# Fitting a helical minibinder to chorismate mutase

How do you bind a surface that is charged in one place, greasy in another, and edged by a loop with exposed backbone? Covering a hydrophobic patch usually pays, but every polar group you cover along with it loses its water and needs a new partner. That is the problem posed by our site on chorismate mutase from Variovorax, and we approach it with a helical minibinder of 94 residues. Every structure and binding outcome here is computed, with no experiment behind it.

Here is the target: MNSEQPRPSGRQQDKANDATSAPQSGGTALAGSSDEAQQILQSLRDELDGLDRTLLETVRQRLDCCCRIGLHKRDHAIPMMQPHRIGVVQARAAAFAAQHRMSPTFLRALYELIIAETCRLEDEIIGTPPTLA

And here is the starting binder: SEEEAEEIRKLVNAATSKLRFLNYKVWMLKEEDEDLSEEKKEEAEELIEEAEELLEEVHDIRMRPDASFEEKLDYRRKALSWIERAKKFLEENQ

A model of the two together, with the target as the first chain:
């Protein structure tokens, strides 16, 4: 398996890896540059795909955590609205936006979407009688 | 019937989730708008207090096995009325 690797091998050869010295036509040089650009683009797309998977999983986990908090509050008659906590999330988002030169308007809107869905899901879960769940 | 109970439960849940989300927005407006008049701050505080009372009411309804359909629909009517007042307040102050 590993022996099938093209050796950096010198026969390798410094010159044998001369795909770069392969008939030099200008087209080869342009193709090499275009191939490098395409490889960089694919790498960036792969990175983006990984970030998207992490984002989606984190949102799912956050919704699940909020639902578990909501069930705990229901079962112990703890108020659903906690004034101390209401502003904390948005304050943290604003500070994060400032620190990373992101749009505070965007992060505020993002969290409003997340909070709206959290409210919908929590009340669906909390409003289901335990014996029916 | 079970279908009626499920439908009413969904109506209560939908009104409650909207009420909670709008209450959050009223809280944020009250805390963040430095130019909000004292009268508007008092209006926001009244809206928040009423929402909290409605949330206590729906919690009680959800935990009582004998809560009637009429009780649930009465709560929903109050929640929808509050929602309309909160929407108007938010529109007027944004």
């Amino acid at each position: 398996m590993n022996s099938e690797q093209p050796r950096p091998s010198g026969r390798q050869q410094d010159k044998a890896n001369d795909a770069t010295s392969a008939p030099q036509s200008g087209g080869t040089a342009l193709a090499g540059s275009s191939d490098e650009a395409q490889q960089i683009l694919q790498s960036l797309r792969d990175e983006l795909d990984g970030l998207d998977r992490t984002l989606l999983e984190t949102v799912r986990q956050r919704l699940d955590c909020c639902c578990r908090i909501g069930l705990h509050k229901r079962d112990h008659a703890i108020p659903m609205m906690q004034p101390h906590r209401i502003g904390v999330v948005q304050a943290r988002a604003a500070a994060f936006a400032a620190q990373h030169r992101m749009s505070p308007t965007f992060l505020r809107a993002l969290y409003e979407l997340i909070i709206a869905e959290t409210c919908r899901l929590e009340d669906e879960i909390i409003g289901t009688p335990p014996t029916l769940a | 019937s079970e279908e009626e109970a499920e439908e009413i439960r969904k109506l209560v849940n939908a009104a409650t989730s909207k009420l909670r989300f709008l209450n959050y927005k009223v809280w944020m407006l009250k805390e963040e708008d430095e130019d909000l008049s004292e009268e508007k701050k008092e209006e926001a505080e009244e809206l928040i207090e009423e929402a909290e009372e409605l949330l206590e009411e729906v919690h009680d309804i959800r935990m009582r096995p004998d809560a009637s359909f009429e009780e649930k629909l009465d709560y929903r009517r109050k929640a929808l009325s509050w929602i309309e007042r909160a929407k108007k307040f938010l529109e007027e102050n944004q």

In the starting model, the binder's first helix lies across target I86, I115 and C119 and reaches the target's acidic pair, E122 and D123. Its second helix meets the target around R74, close to a loop that includes target M80 and M81. A script chooses the substitutions, always in the binder, and each variant is built from and compared with the best design so far, which I'll call the incumbent.

## The first helix and the target surface beneath it

We begin with N13→M/E32→D. Binder N13 rests on target D123 and hydrogen-bonds to its backbone, while binder E32 forms a salt bridge with target R108. Set beside the incumbent, this variant is predicted to be by far the weaker binder. It has no reliable bound arrangement, so there are no new contacts to inspect. Methionine lacks the amide for that hydrogen bond, and aspartate has less reach than glutamate. Either could be responsible.

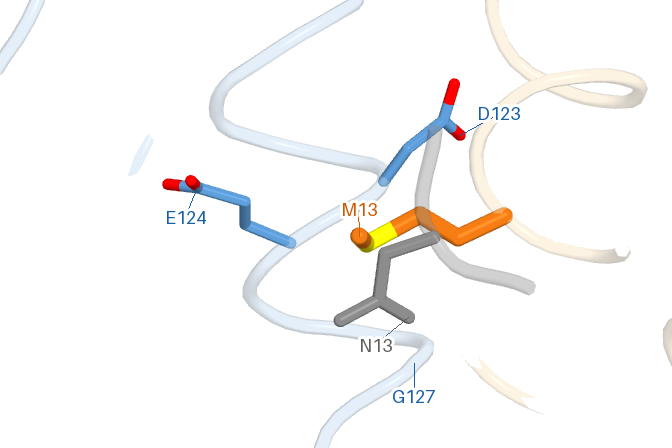
N13→M is shown near target D123, E124 and G127, with the old side chain gray, the new one orange and the target's residues blue. Each close-up shows one of several predicted models, with close polar atoms joined by dashes; only those that persist from model to model count as bonds in the text.

Next is N23→Y/Y24→L. Binder N23 touches target M81, and binder Y24 lies against target I86 and I115 while hydrogen-bonding to Q90. Here's the takeaway: predicted binding holds about steady, and the incumbent stays. The new Y23 covers target M81 and P83, L24 meets those residues and I86, and binder W27 trades target I86 for H84. Fresh packing may offset the lost hydrogen bond.

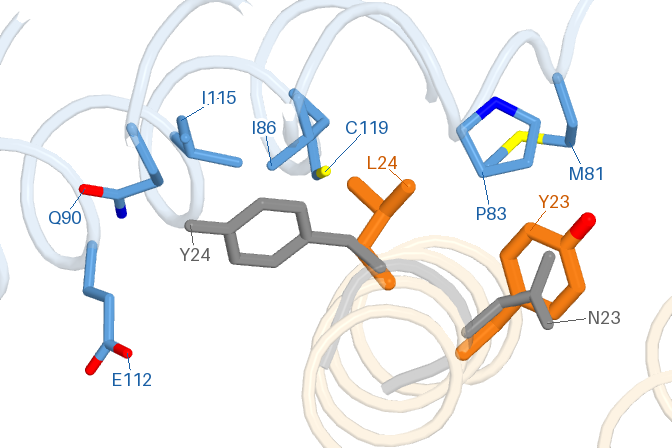
N23→Y/Y24→L is shown among target M81, P83, I86, Q90 and I115.

Now take R9→A/S17→E. Binder R9 leans on target G127 and P129, and binder S17 sits against target C119 and D123. With these substitutions in place, the target is predicted to be engaged far worse than by the incumbent. No convincing complex emerges. A glutamate beside target D123 would bring like charges together in a small space, although the loss of the arginine's packing may also matter.

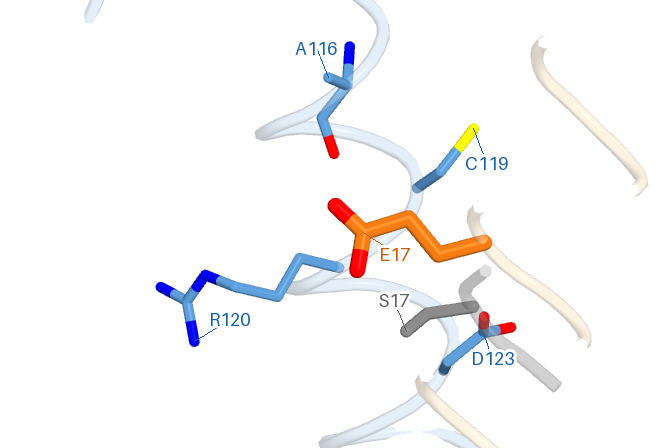
S17→E appears beside target A116, C119, R120 and D123.

N13→L/S17→V replaces two polar binder residues that both touch target D123. The modelled interface after this change is much less stable, and the binder's placement becomes uncertain. Neither new side chain can hydrogen-bond, and both are branched, so they may crowd the aspartate while offering nothing to replace its water.

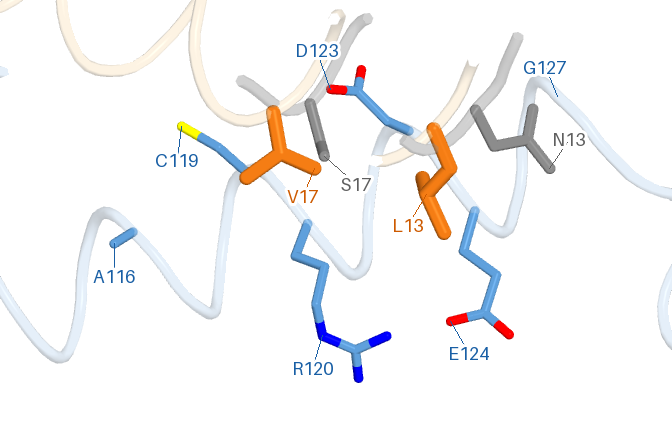
N13→L/S17→V is drawn with target C119, R120, D123 and G127.

With N13→Y/H59→I, we change the asparagine bonded to the backbone of target D123 and a second-helix histidine that rests on target R74. Introduce these and what you get is a steep decline in predicted binding, with no dependable structure. Methionine, leucine and tyrosine at binder position 13 have all fared badly, which suggests a preference for something small and polar. But each came with another substitution, so that remains an inference.

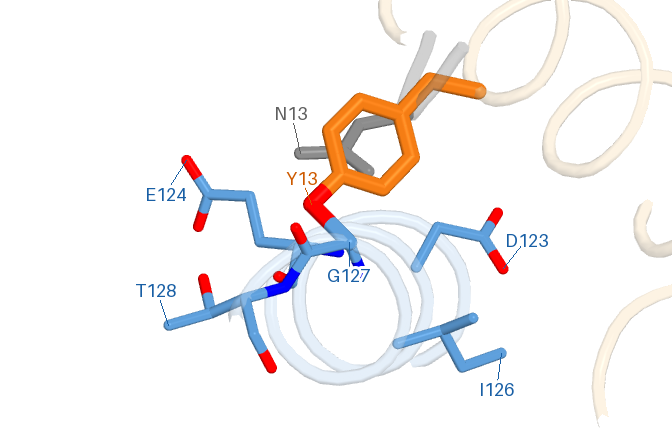
N13→Y is shown by target D123, E124, I126 and G127.

## Around target C119, E122 and D123

Consider R20→E/F21→Y. Binder R20 forms salt bridges with target E122 and D123, and it touches C119 and hydrogen-bonds to that residue's backbone. Binder F21 nestles among target E112, I115, A116 and C119. This variant shows greatly reduced binding in the prediction, and no trustworthy complex. Pointing an acid at two acids is the obvious suspect, though the added hydroxyl at position 21 could also fit poorly.

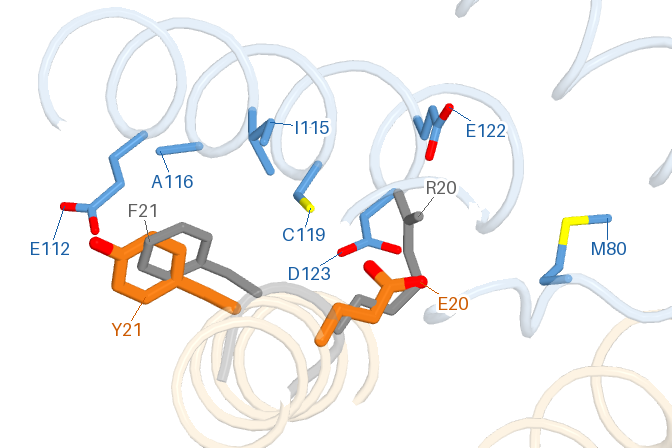
R20→E/F21→Y appears with target E112, I115, A116, C119, E122 and D123.

R20→F changes only that arginine, the partner of the target's acidic pair. Built from the same incumbent, it is predicted to be a much weaker binder, again without a well-defined position on the target. This time we can assign the loss to one substitution. Phenylalanine brings no repelling charge, so removing the polar interactions, or forcing in a rigid ring, appears to be enough.

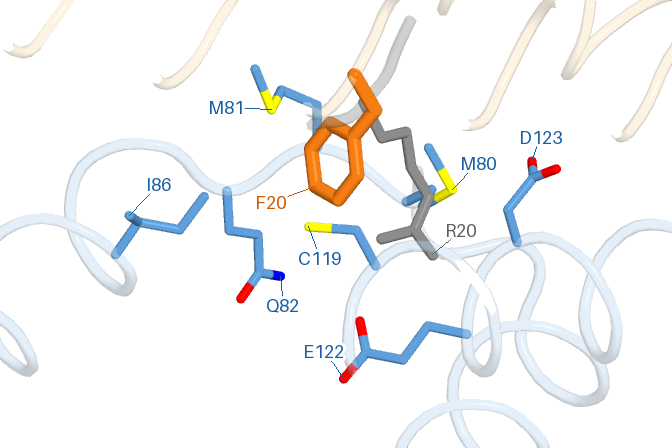
R20→F is drawn among target M80, M81, C119, E122 and D123.

R20→K replaces the same arginine, with its salt bridges and its hydrogen bond to target C119. The takeaway here is that predicted binding improves, and this variant becomes the incumbent. K20 keeps the salt bridges to target E122 and D123 and lies against D123, while the backbone hydrogen bond disappears. So the positive charge seems to be what counts, and lysine's smaller head may fit the space more comfortably.

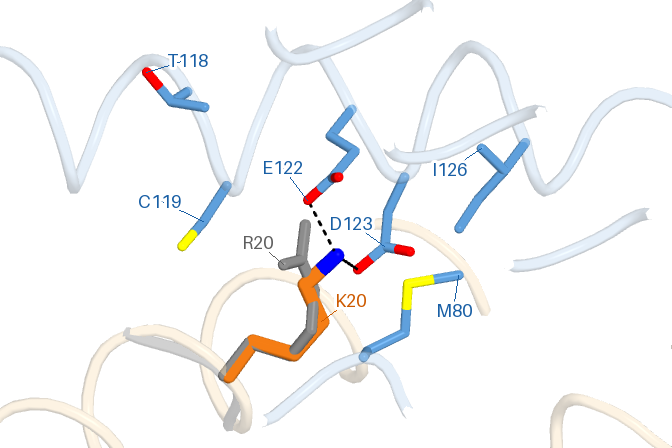
R20→K is shown with target C119, E122 and D123.

## The target's methionine loop and the rim of the site

We move to the second helix with E52→L/L55→A. Binder E52 has no consistent contact with the target, and binder L55 only grazes target M81. With this pair in place, the model has the target engaged better than by the incumbent, so both are carried forward. L52 now covers target M81 and P83, and A55 meets target M80. Binder L19 also gains contact with target M81, and binder K20 with target M80. Plausibly, leucine supplies a nonpolar partner while alanine lets the loop come closer, but we can't divide the credit.

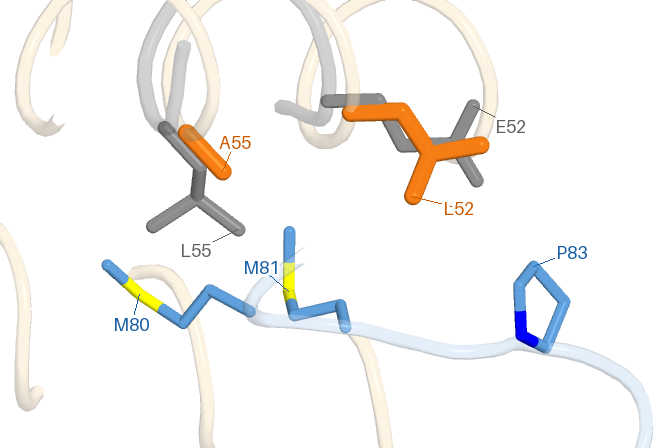
E52→L/L55→A appears alongside target M80, M81 and P83.

Then comes M63→R/K72→R. Binder M63 rests on target R74, while binder K72, on the third helix, makes no lasting target contact. The resulting interface is predicted to be more stable, and both substitutions join the incumbent. R63 touches target R74 and A77, and R72 stays out of the interface. Binder E56 gains packing against target P79 and a hydrogen bond to the M80 backbone, and binder H59 bonds to the backbone of target K73. Some first-helix contacts with target G127 and M81 are lost. The second helix seems to settle better along the loop, though neither substitution is tested alone.

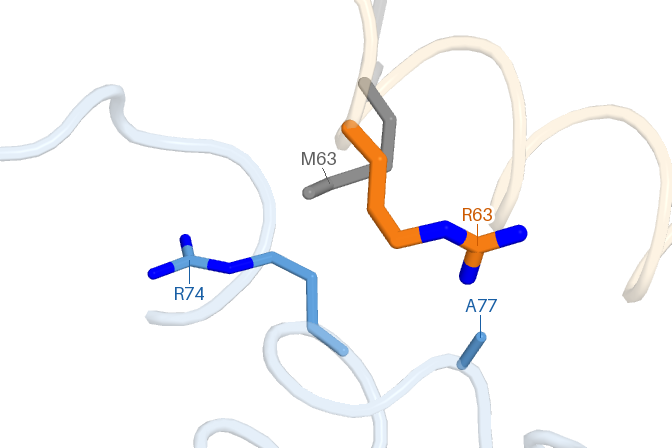
M63→R is shown next to target R74 and A77.

In R9→Y/A55→L, the binder's arginine starts out on target P129 and its alanine on target M80. Make these substitutions and you get a decline in computed binding. Y9 touches target P129 and L132, but L55 meets target M81 in place of M80. Binder L52 loses target P83, and binder Y24 loses target I86. New hydrogen bonds, from binder N13 to target T128 and from binder W27 to the target I86 backbone, apparently don't compensate. That fits the idea that bulk at position 55 disturbs the loop's fit, though the tyrosine may share the blame.

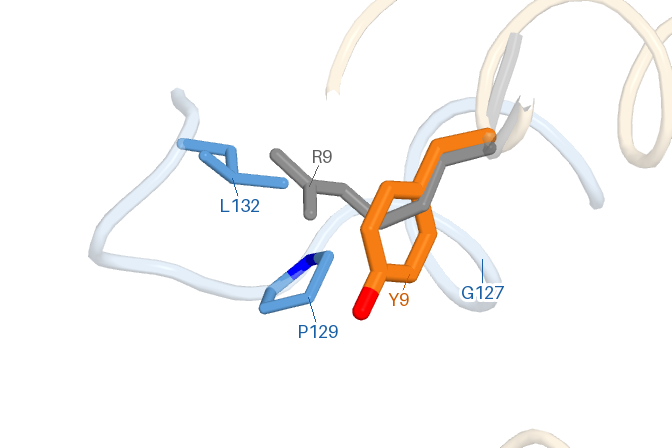
R9→Y is drawn with target G127, P129 and L132.

## Across both binding helices

Now for T16→I/K20→R. Binder T16 touches target D123, and binder K20 bridges the acidic pair while lying against target M80, C119 and D123. This variant shows sharply reduced predicted binding. Yet I16 still touches target D123, and R20 keeps the salt bridges. Elsewhere, binder S17 loses a hydrogen bond to the backbone of target R120, and binder A55 slips from target M80 to M81. Arginine has already trailed lysine here, and a nonpolar isoleucine against aspartate may add to the cost.

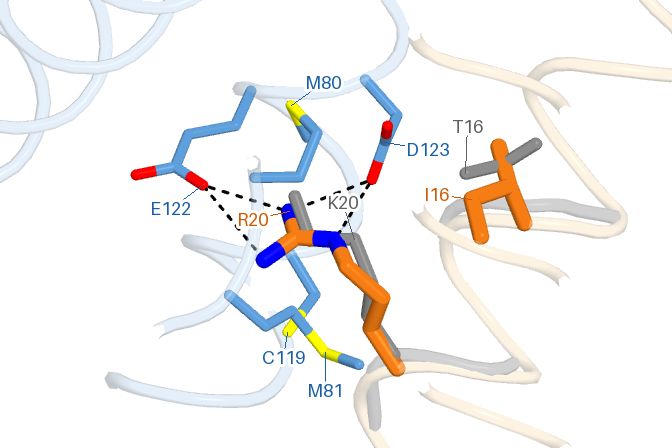
T16→I/K20→R appears near target M80, M81, C119, E122 and D123.

Next, L52→W/H59→V. Binder L52 covers target M81 and P83. Binder H59 hydrogen-bonds to the backbone of target K73 and I78, and fits against K73, R74, P79 and M80. Toward the target, this variant is expected to be a far weaker binder than the incumbent. W52 keeps the leucine's partners, but V59 retains only target M80. Binder E56 lets go of the loop, and binder R63 loses target R74. The losses cluster around the missing histidine, which makes it the likelier cause, although the bulky tryptophan could also displace the helix.

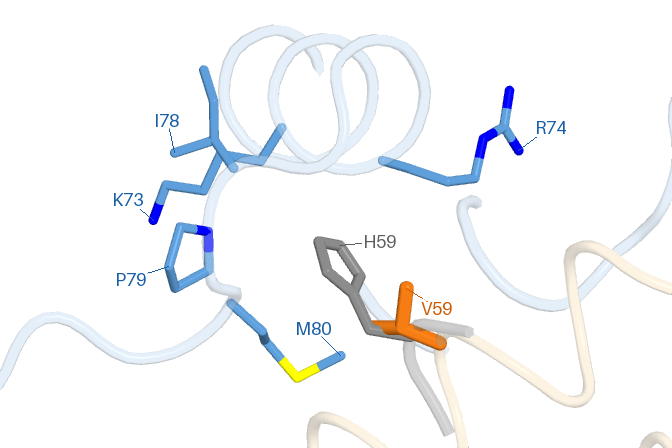
H59→V is shown among target K73, R74, I78, P79 and M80.

M28→I changes a single binder residue, one that rests on target Q90. The takeaway is that modelled binding stays about level, so the incumbent keeps its methionine. I28 touches target I86 as well as Q90, and extra contacts appear elsewhere with target G127 and M81. Either medium-sized hydrophobic side chain seems to serve, and added contacts needn't mean a better interface.

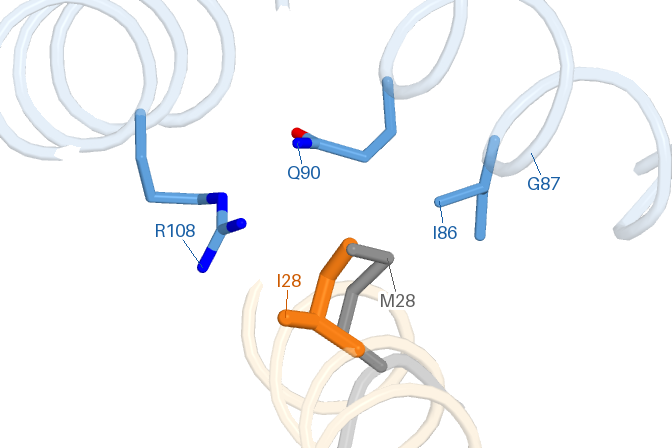
M28→I is drawn beside target I86, G87, Q90 and R108.

With H59→Y/R63→K, we change the histidine bonded to the target backbone at K73 and I78, and the arginine lying on target R74 and A77. Once these are in place, the target is engaged much less well in the prediction. Y59 bonds to different backbone groups, those of target R74 and A77, and K63 finds no steady partner. Binder A55 loses target M80, binder E56 loses target P79, and binder K20 loses target C119. The longer ring may push the helix off its seat, and lysine may lack the flat packing surface that arginine offers.

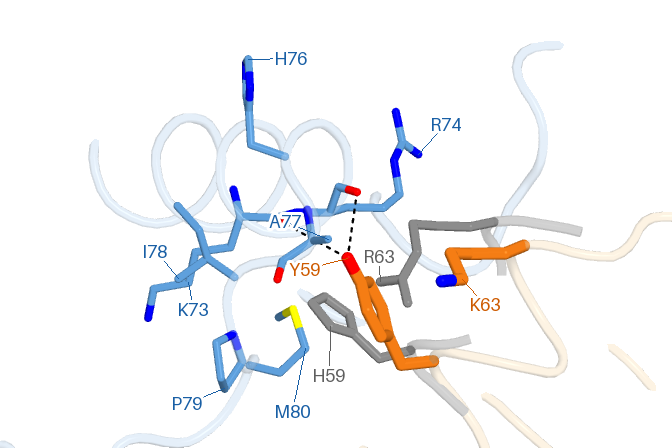
H59→Y/R63→K appears with target K73, R74, A77, I78, P79 and M80.

Back on the first helix, K20→Y/F21→V replaces the lysine at the acidic pair and the phenylalanine over target E112, I115, A116 and C119. The interface after these substitutions is computed to be far less stable, and the binder can't be placed with confidence. As with glutamate and phenylalanine at position 20, the positive charge is gone. Valine may also be too short to cover the neighbouring patch.

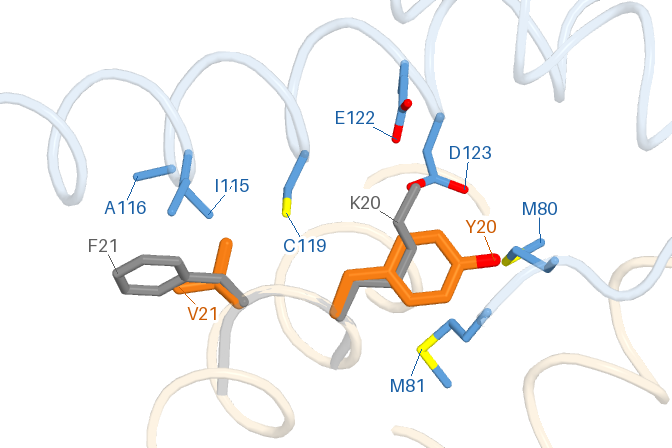
K20→Y/F21→V is laid onto the earlier design's pose, near target I115, A116, C119, E122 and D123.

Now take M28→A/A51→I. Binder M28 lies on target Q90, and binder A51 just brushes target M81. Introduce this pair and what you get is a large drop in predicted binding. A28 hardly reaches target Q90, while I51 presses against target M81. Binder A55 moves from target M80 to M81, binder E56 loses target P79, and binder W27 shifts from target G87 to P83. Removing bulk in one place and adding it in another may tilt the binder, but we can't separate the two effects.

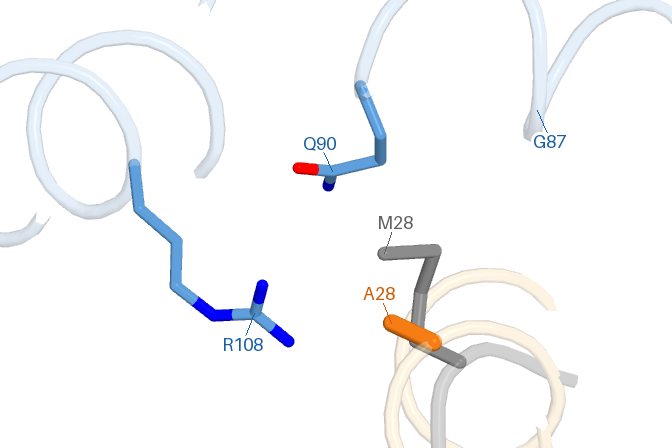
M28→A is shown near target G87, Q90 and R108.

## The whole interface

The best design overall carries R20→K/E52→L/L55→A/M63→R/K72→R, and it is predicted to bind far better than the starting design.

Its sequence is: SEEEAEEIRKLVNAATSKLKFLNYKVWMLKEEDEDLSEEKKEEAEELIEEALELAEEVHDIRRRPDASFEERLDYRRKALSWIERAKKFLEENQ

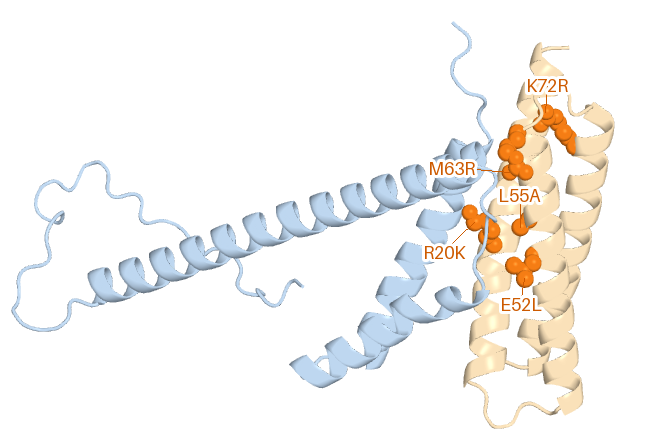
The final complex is shown with the target pale blue, the binder pale orange, and the side chains that differ from the start as orange spheres.

So what does this target want? At its acidic pair, the predictions favor positive charge: lysine ahead of arginine at binder position 20, with binder R62 also pairing with target D123. Around that charge, they favor keeping the binder's small polar N13, T16 and S17, although that evidence comes entirely from paired substitutions.

Over the target surface around I86 and I115, the favored design lays the aromatic rings of binder F21, Y24 and W27, with binder E32 reaching target R108. There is some freedom here. Binder position 28 accepts methionine or isoleucine, and leucine at 24 is tolerated alongside tyrosine at 23.

Along the target loop, the predictions favor a binder that combines leucine at 52, small residues at 51 and 55, backbone hydrogen bonds from E56 and H59, and arginine at 63. What they disfavor most clearly is giving up the positive charge at 20. With less certainty, they also warn against placing acidic or greasy side chains beside target D123, replacing the binder's H59, and crowding the loop at target M80 and M81.